Client: Which surface of the target does this antibody Fv cover?

Consultant: It covers two helices and neighbouring loops of CopZ, a bacterial copper chaperone. Every structure and every verdict on binding here comes from computation, not measurement.

Client: The target sequence is: MKKIYHIEGMSCDHCVARVEKAMSEVPGVKKAKVNLKKANAKVKYDEQLVTDDDIIAKVTEAGYTATVD

The starting design is: VH: QVQLVQSGAEVKKPGSSVKVSCKASGGTFSNLEIGWVRQAPGQGLEWVGSVLPRADLTNYARKFQGRVTITADKSSNIAYMELTSLRFEDTAVYYCARIADLPPPSGSDKEAFAMDVWGQGTTVTVSS VL: QSALTQPPSASGSPGQSVTISCTGTYNDDGRLGSVSWYQQHAGKVPKLMIFEDSNRPSGVPDRFSGSKSGNTASLTVSGLQAEDEADYYCSSFALSETGYVFGGGTKLTVL

Backbone model:
């Protein structure tokens, strides 16, 4: 499954790295790519292993806010 | 104010491992990102990796992937850097540093990360 | 692939200005990101002097200034004093490396 999340609070490449790493560490996430200018992330994941809430929670732990686009 | 205090000097043999500690005080540890930087004798600064304890996020420089593990113990406010399969060229001072979001003078919400607080350094000597 | 390049040395007499360059590219658009500068006296720990290209942390004298134009960042030390003799390192976050990169360092000598 592929989904786009809006990400609040990113302003630099360090921020991008935190969000990409956070999303990628959720079990069942296969790929995460953040676009700083668009303030979003494209995430490929197995919907039987992971939920939106799992991804959103991990991004919150990294210091940012994620919502489903 | 945040202070970082590191473990004492280590002398190690080639092929062994070292684990350096970095204890943080004066802040909310889970929100601190701790970076590790080393400096071989007479050489420049070299990035090793980092940990953000709240999210348990780690990043490792490519040179050290496979040999370095960076961890954090939130109950004790200690970050650790472990380097395995030690070589003579791993002889260096290893620093921990806080990677902090520093406010710019303009009052912007823009994030500006830098290493603003440094530990005293831990000398690791790899010698036969 | 990008590295941060600094001159290995720089020098000036007391009261003069010295500028240290740092050149490289580390983001997806081929541009140098935010640059920090660190001062290290012999045998001492590094100290943050400049962050986000031009900002001084509290306690850093205003004779230290930073700028960036294109892919080159610059640290300028004006009114050079004997205690400015140290090694200076630039650093930037490199997304392709998922971490920080340091320049090779510049040894500043006060004549």

Where do they touch?

Consultant: Numbering runs sequentially along each chain, with binder residues marked heavy or light. Heavy E33, heavy F113 and light CDR-L3 surround target C12 to R18. Heavy CDR-H2 spans target R18, K21, A22, K58 and E61, while heavy E111 reaches the loop residues S11 and Y64.

Client: What does heavy E33D/E111R do?

Consultant: It gives a predicted loss, with no reliable pose. Heavy E33 normally hydrogen-bonds to target H14 and forms a salt bridge with R18. Aspartate may fall short, but the charge reversal at heavy 111 could also be responsible.

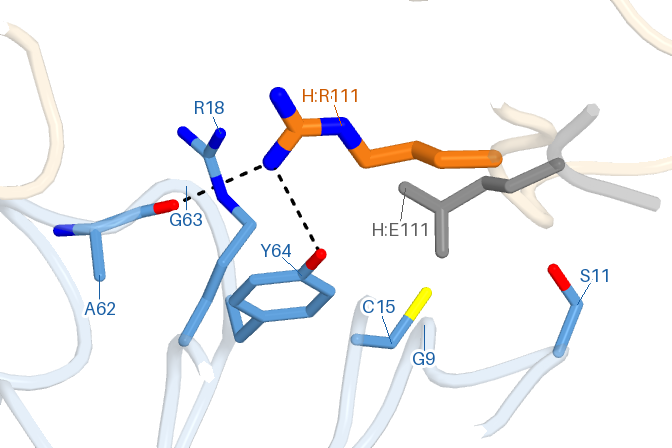
Heavy E111R near target S11, C15 and Y64, with the old side chain gray, the new orange and the target blue. These views use one predicted model apiece and draw its polar contacts as dashes; the text goes by what most predictions agree on, which may be fewer bonds.

Client: And heavy E111H?

Consultant: A predicted gain, and it becomes the working design. This CDR-H3 residue keeps its backbone hydrogen bond to target S11 and its packing against C15, but trades a hydrogen bond to Y64 for one to the G9 backbone. Histidine can donate to a carbonyl, which charged glutamate cannot, and that may suit this loop.

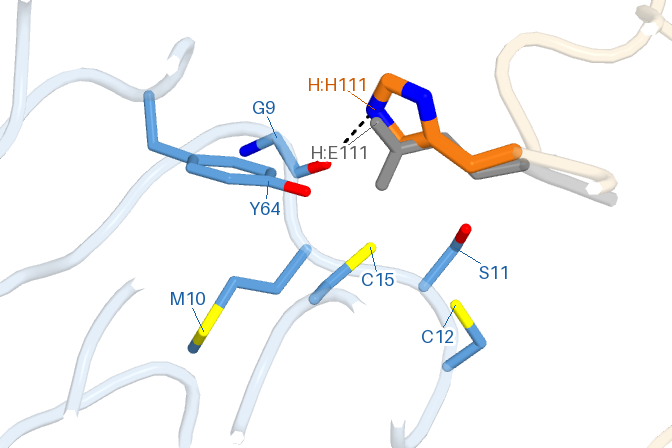
Heavy E111H beside target G9, S11, C15 and Y64.

Client: What about heavy G107S?

Consultant: Predicted binding is essentially unchanged, so glycine stays. Neither residue at this CDR-H3 position makes lasting contact with the target.

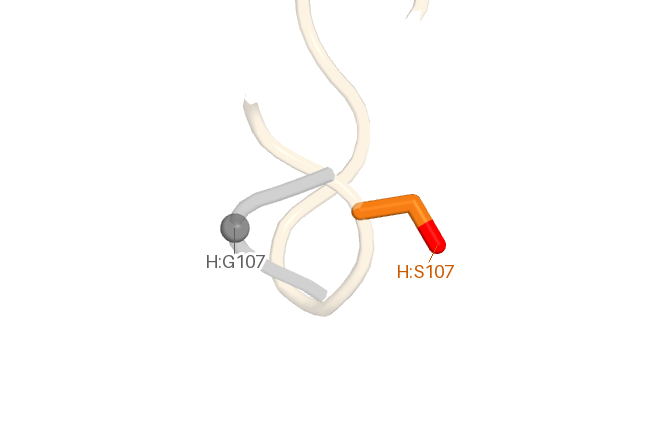
Heavy G107S, with no target residue close enough to draw.

Client: How does heavy L52F with light D28E/D29Y fare?

Consultant: The variant earns a predicted gain, and all three replacements carry forward. In CDR-H2, phenylalanine keeps leucine's contact with target R18 and also reaches A62. CDR-L1 gives up a salt bridge to target K33 and a glancing contact with K37. Fuller packing between the helices is a plausible cause, though no replacement is isolated.

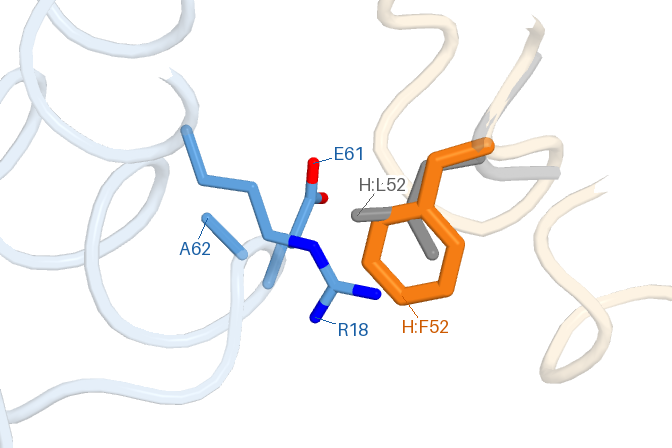
Heavy L52F near target R18, E61 and A62.

Client: And heavy F52I/R54E/D56Q?

Consultant: This comes out as a predicted loss. Isoleucine touches target R18 but misses A62, and heavy 54 loses its hydrogen bond to the target E61 backbone, perhaps because like charges repel. Heavy 56 only grazes target E25 either way.

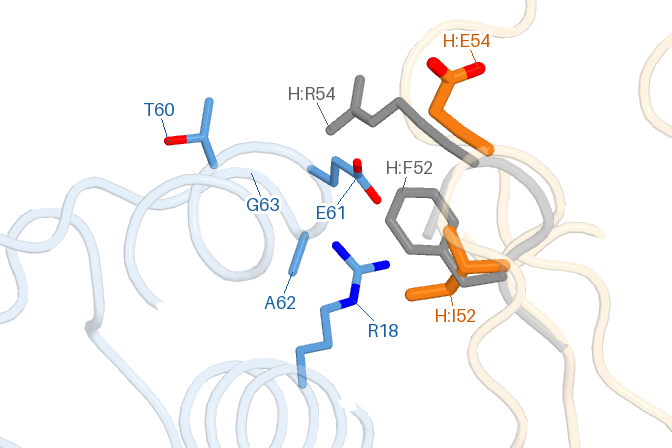
Heavy F52I/R54E near target R18, E61 and A62.

Client: What happens with heavy E33Q/H111F and light F93S?

Consultant: A large predicted loss, leaving no dependable pose. The replacements remove the charge that pairs with target R18, the donor to G9, and the ring lying against D13, H14 and A17. Their separate costs are unknown.

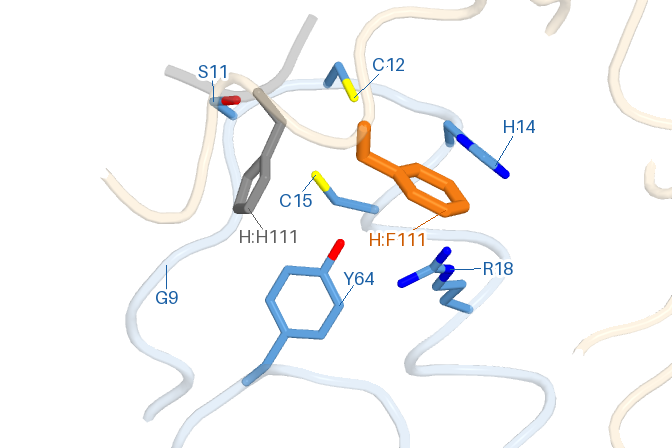
Heavy H111F, overlaid on the earlier design's pose, near target G9, S11 and Y64.

Client: How about heavy H111L/F113S?

Consultant: The predicted loss is again large. Leucine retains only the backbone bond to target S11. Heavy F113 covers target C12, H14 and R18, whereas serine reaches only H14, and light Y100 loses its hydrogen bond to that histidine. A serine hydrogen bond to H14 and a new salt bridge from heavy D101 to R18 apparently cannot compensate.

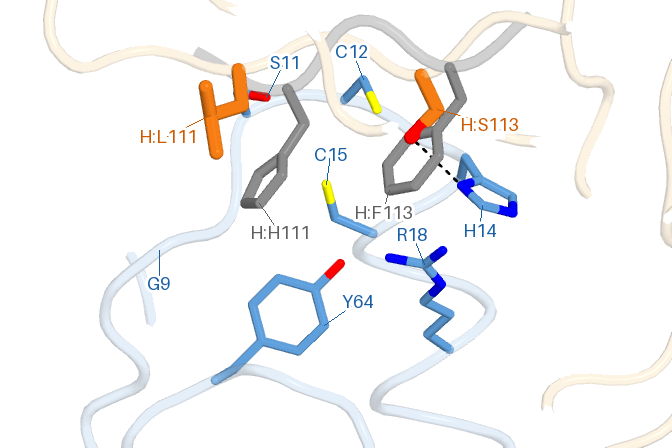
Heavy H111L/F113S near target S11, C12, H14 and R18.

Client: What does heavy P53I do?

Consultant: It brings a predicted gain and joins the working design. Neither residue steadily touches the target, so contacts do not explain it. Replacing proline might let CDR-H2 settle differently.

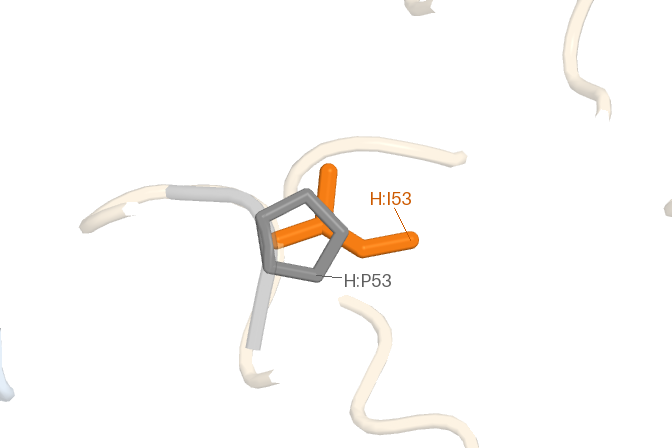
Heavy P53I, with no target residue within drawing range.

Client: And light A94D?

Consultant: The prediction holds level, and alanine remains. Its CDR-L3 neighbours touch the target, but this position makes no steady contact with either side chain.

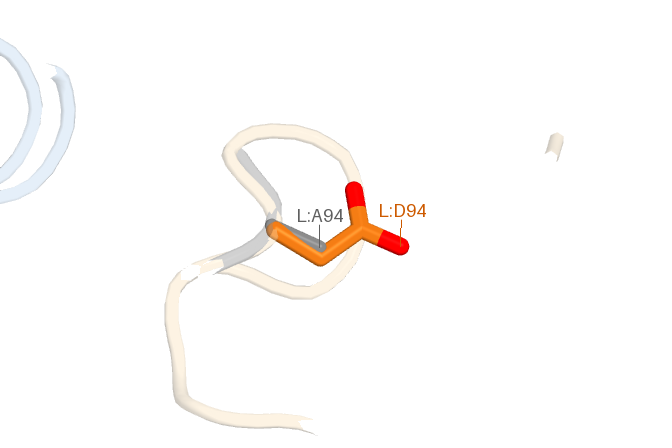
Light A94D, with no target residue near enough to show.

Client: What about heavy R54P/P105L?

Consultant: There is no clear predicted change, so neither is kept. Proline gives up arginine's hydrogen bond to the target E61 backbone, and heavy 105 stays out of contact. That bond may therefore be dispensable.

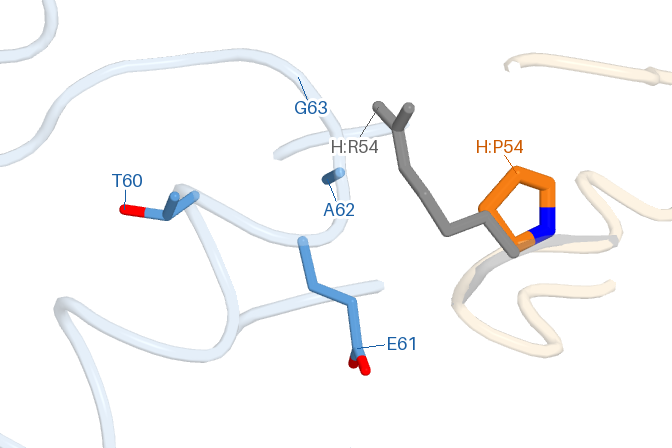
Heavy R54P near target T60, E61 and A62.

Client: How does heavy F113T fare?

Consultant: This single replacement causes a large predicted loss. Threonine touches target H14 but not C12 or R18, and heavy H111 loses its contacts with G9, C15 and Y64. The phenyl ring seems both to cover the target and to hold nearby CDR-H3 residues in place.

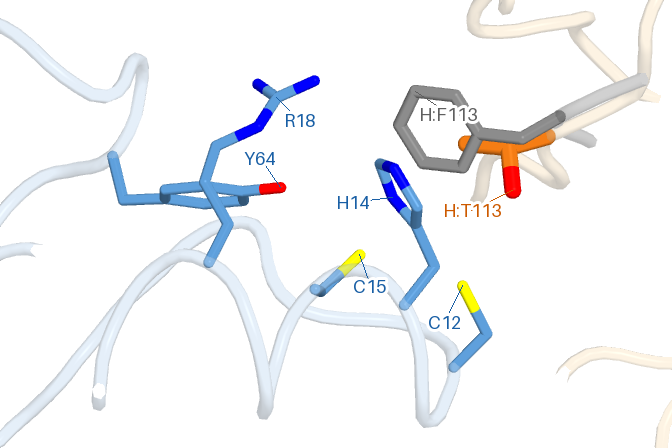
Heavy F113T near target C12, H14 and R18.

Client: And heavy F52L/H111Q?

Consultant: A predicted loss. Leucine still touches target R18 and A62, although heavy R54 loses its bond to E61. Glutamine hydrogen-bonds to target Y64 instead of G9, as the original glutamate does. That fits a preference for the G9 bond, but either replacement could contribute.

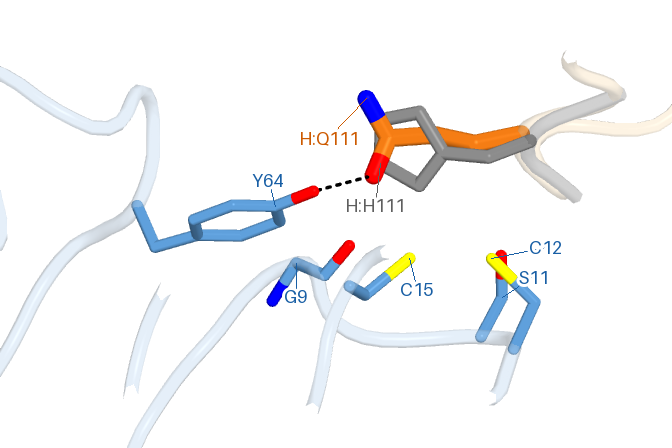
Heavy H111Q beside target G9, S11 and Y64.

Client: What comes of heavy A55Y with light F93Y?

Consultant: Together they produce a large predicted loss. Light 93 keeps its contacts, but heavy 55 exchanges its backbone bond to target K58 and packing against E61 for contact with A62. Heavy F52, R54 and L57 each lose a contact too, suggesting that the bulky tyrosine displaces CDR-H2.

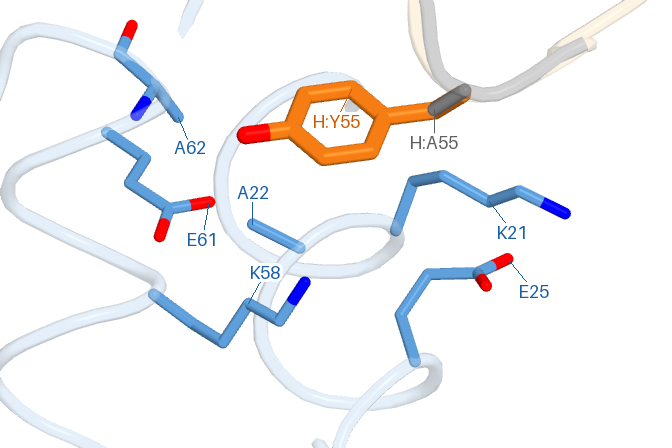
Heavy A55Y near target K58, E61 and A62, with the old binder overlaid on the new pose.

Client: How about heavy R54P/T58I?

Consultant: That variant yields a predicted gain and becomes the working design. Proline again only brushes target E61, and heavy 58 keeps its backbone hydrogen bond to K21, so the contacts offer no explanation. The level result for heavy R54P/P105L points toward isoleucine without isolating it.

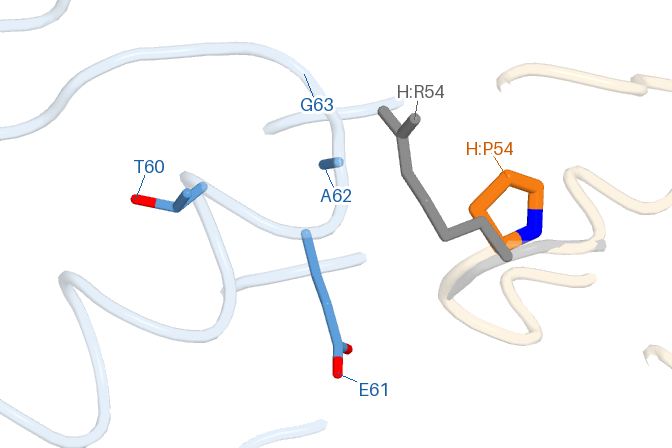
Heavy R54P beside target E61, A62 and G63.

Client: And heavy N59L?

Consultant: Predicted binding stays about the same, so asparagine is retained. Leucine rests more fully against target K21, and light Y100 gains a hydrogen bond to H14. Added contacts do not always improve a prediction.

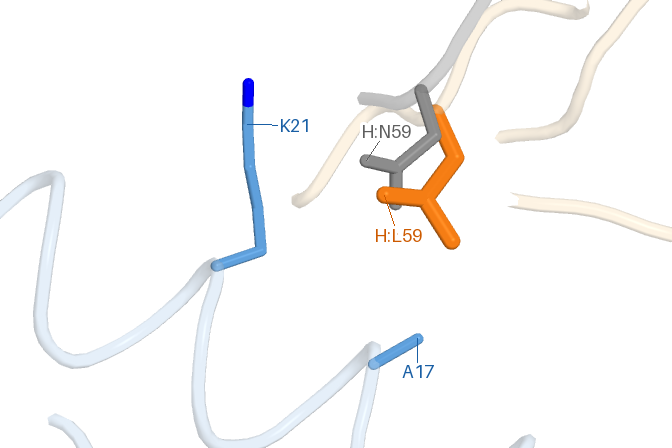
Heavy N59L near target A17 and K21.

Client: What about heavy F52E/A55K with light F93W?

Consultant: The result is a large predicted loss. Glutamate and lysine form salt bridges with target R18 and E61 respectively, and tryptophan covers the same residues as before. However, the bond to target K58 disappears, along with packing against A62 and A22, and heavy H111 rearranges its contacts. Matching charges seem a poor substitute for close fit, though the larger ring may also cost something.

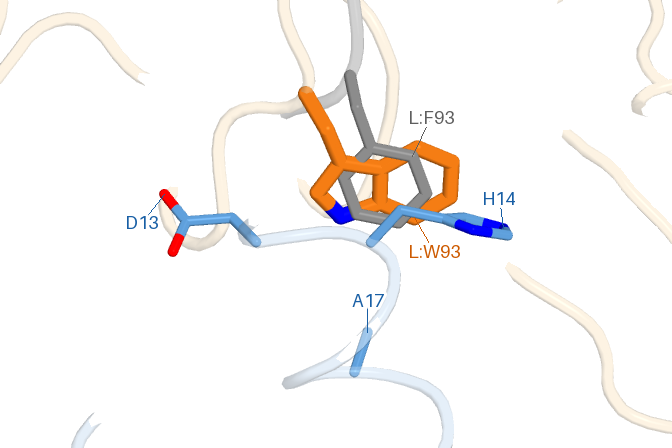
Light F93W near target D13, H14 and A17.

Client: What does heavy L57D do?

Consultant: On its own it incurs a large predicted loss. Aspartate gains a salt bridge to target K21 but leaves A22. Heavy F52 loses target A62, heavy A55 loses K58 and E61, and heavy D109 comes near the like-charged target E8. Leucine's nonpolar packing probably anchors CDR-H2 across both helices.

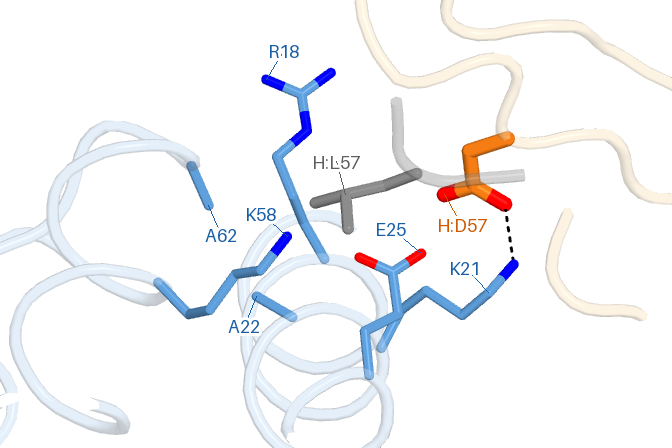
Heavy L57D near target K21, A22 and K58.

Client: Which design is best overall?

Consultant: The one carrying heavy L52F/P53I/R54P/T58I/E111H and light D28E/D29Y, a large predicted gain over the start with a confidently modelled interface. Its sequence is: VH: QVQLVQSGAEVKKPGSSVKVSCKASGGTFSNLEIGWVRQAPGQGLEWVGSVFIPADLINYARKFQGRVTITADKSSNIAYMELTSLRFEDTAVYYCARIADLPPPSGSDKHAFAMDVWGQGTTVTVSS VL: QSALTQPPSASGSPGQSVTISCTGTYNEYGRLGSVSWYQQHAGKVPKLMIFEDSNRPSGVPDRFSGSKSGNTASLTVSGLQAEDEADYYCSSFALSETGYVFGGGTKLTVL

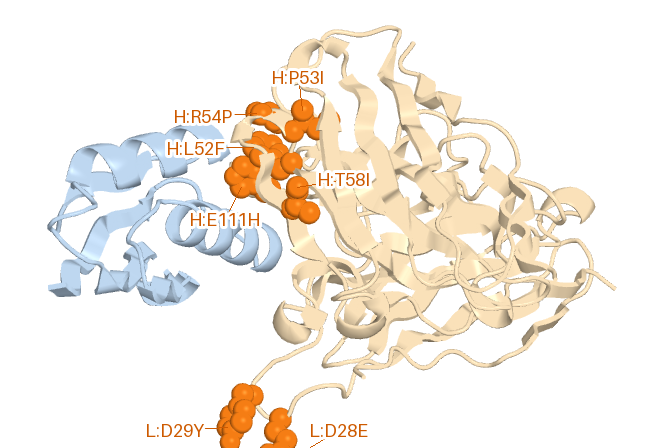
The final complex, with the target pale blue, the binder pale orange and side chains that differ from the start as orange spheres.

Client: So what does CopZ want from a binder?

Consultant: The predictions favor phenylalanine at heavy 113 over target C12, H14 and R18, histidine at heavy 111 bonding to the G9 backbone, and nonpolar leucine at heavy 57 against K21 and A22. Single replacements support each, as they do isoleucine at heavy 53, outside the contact surface.

With less certainty, they favor heavy E33 pairing with target H14 and R18, heavy F52 reaching A62, a small heavy A55 beside K58 and E61, and light F93 against D13, H14 and A17. Light L95 and Y100 also line that helix but are never varied.

They disfavor shrinking heavy 113, probably crowding heavy 55, and above all trading snug packing for salt bridges, even where the target offers a matching charge.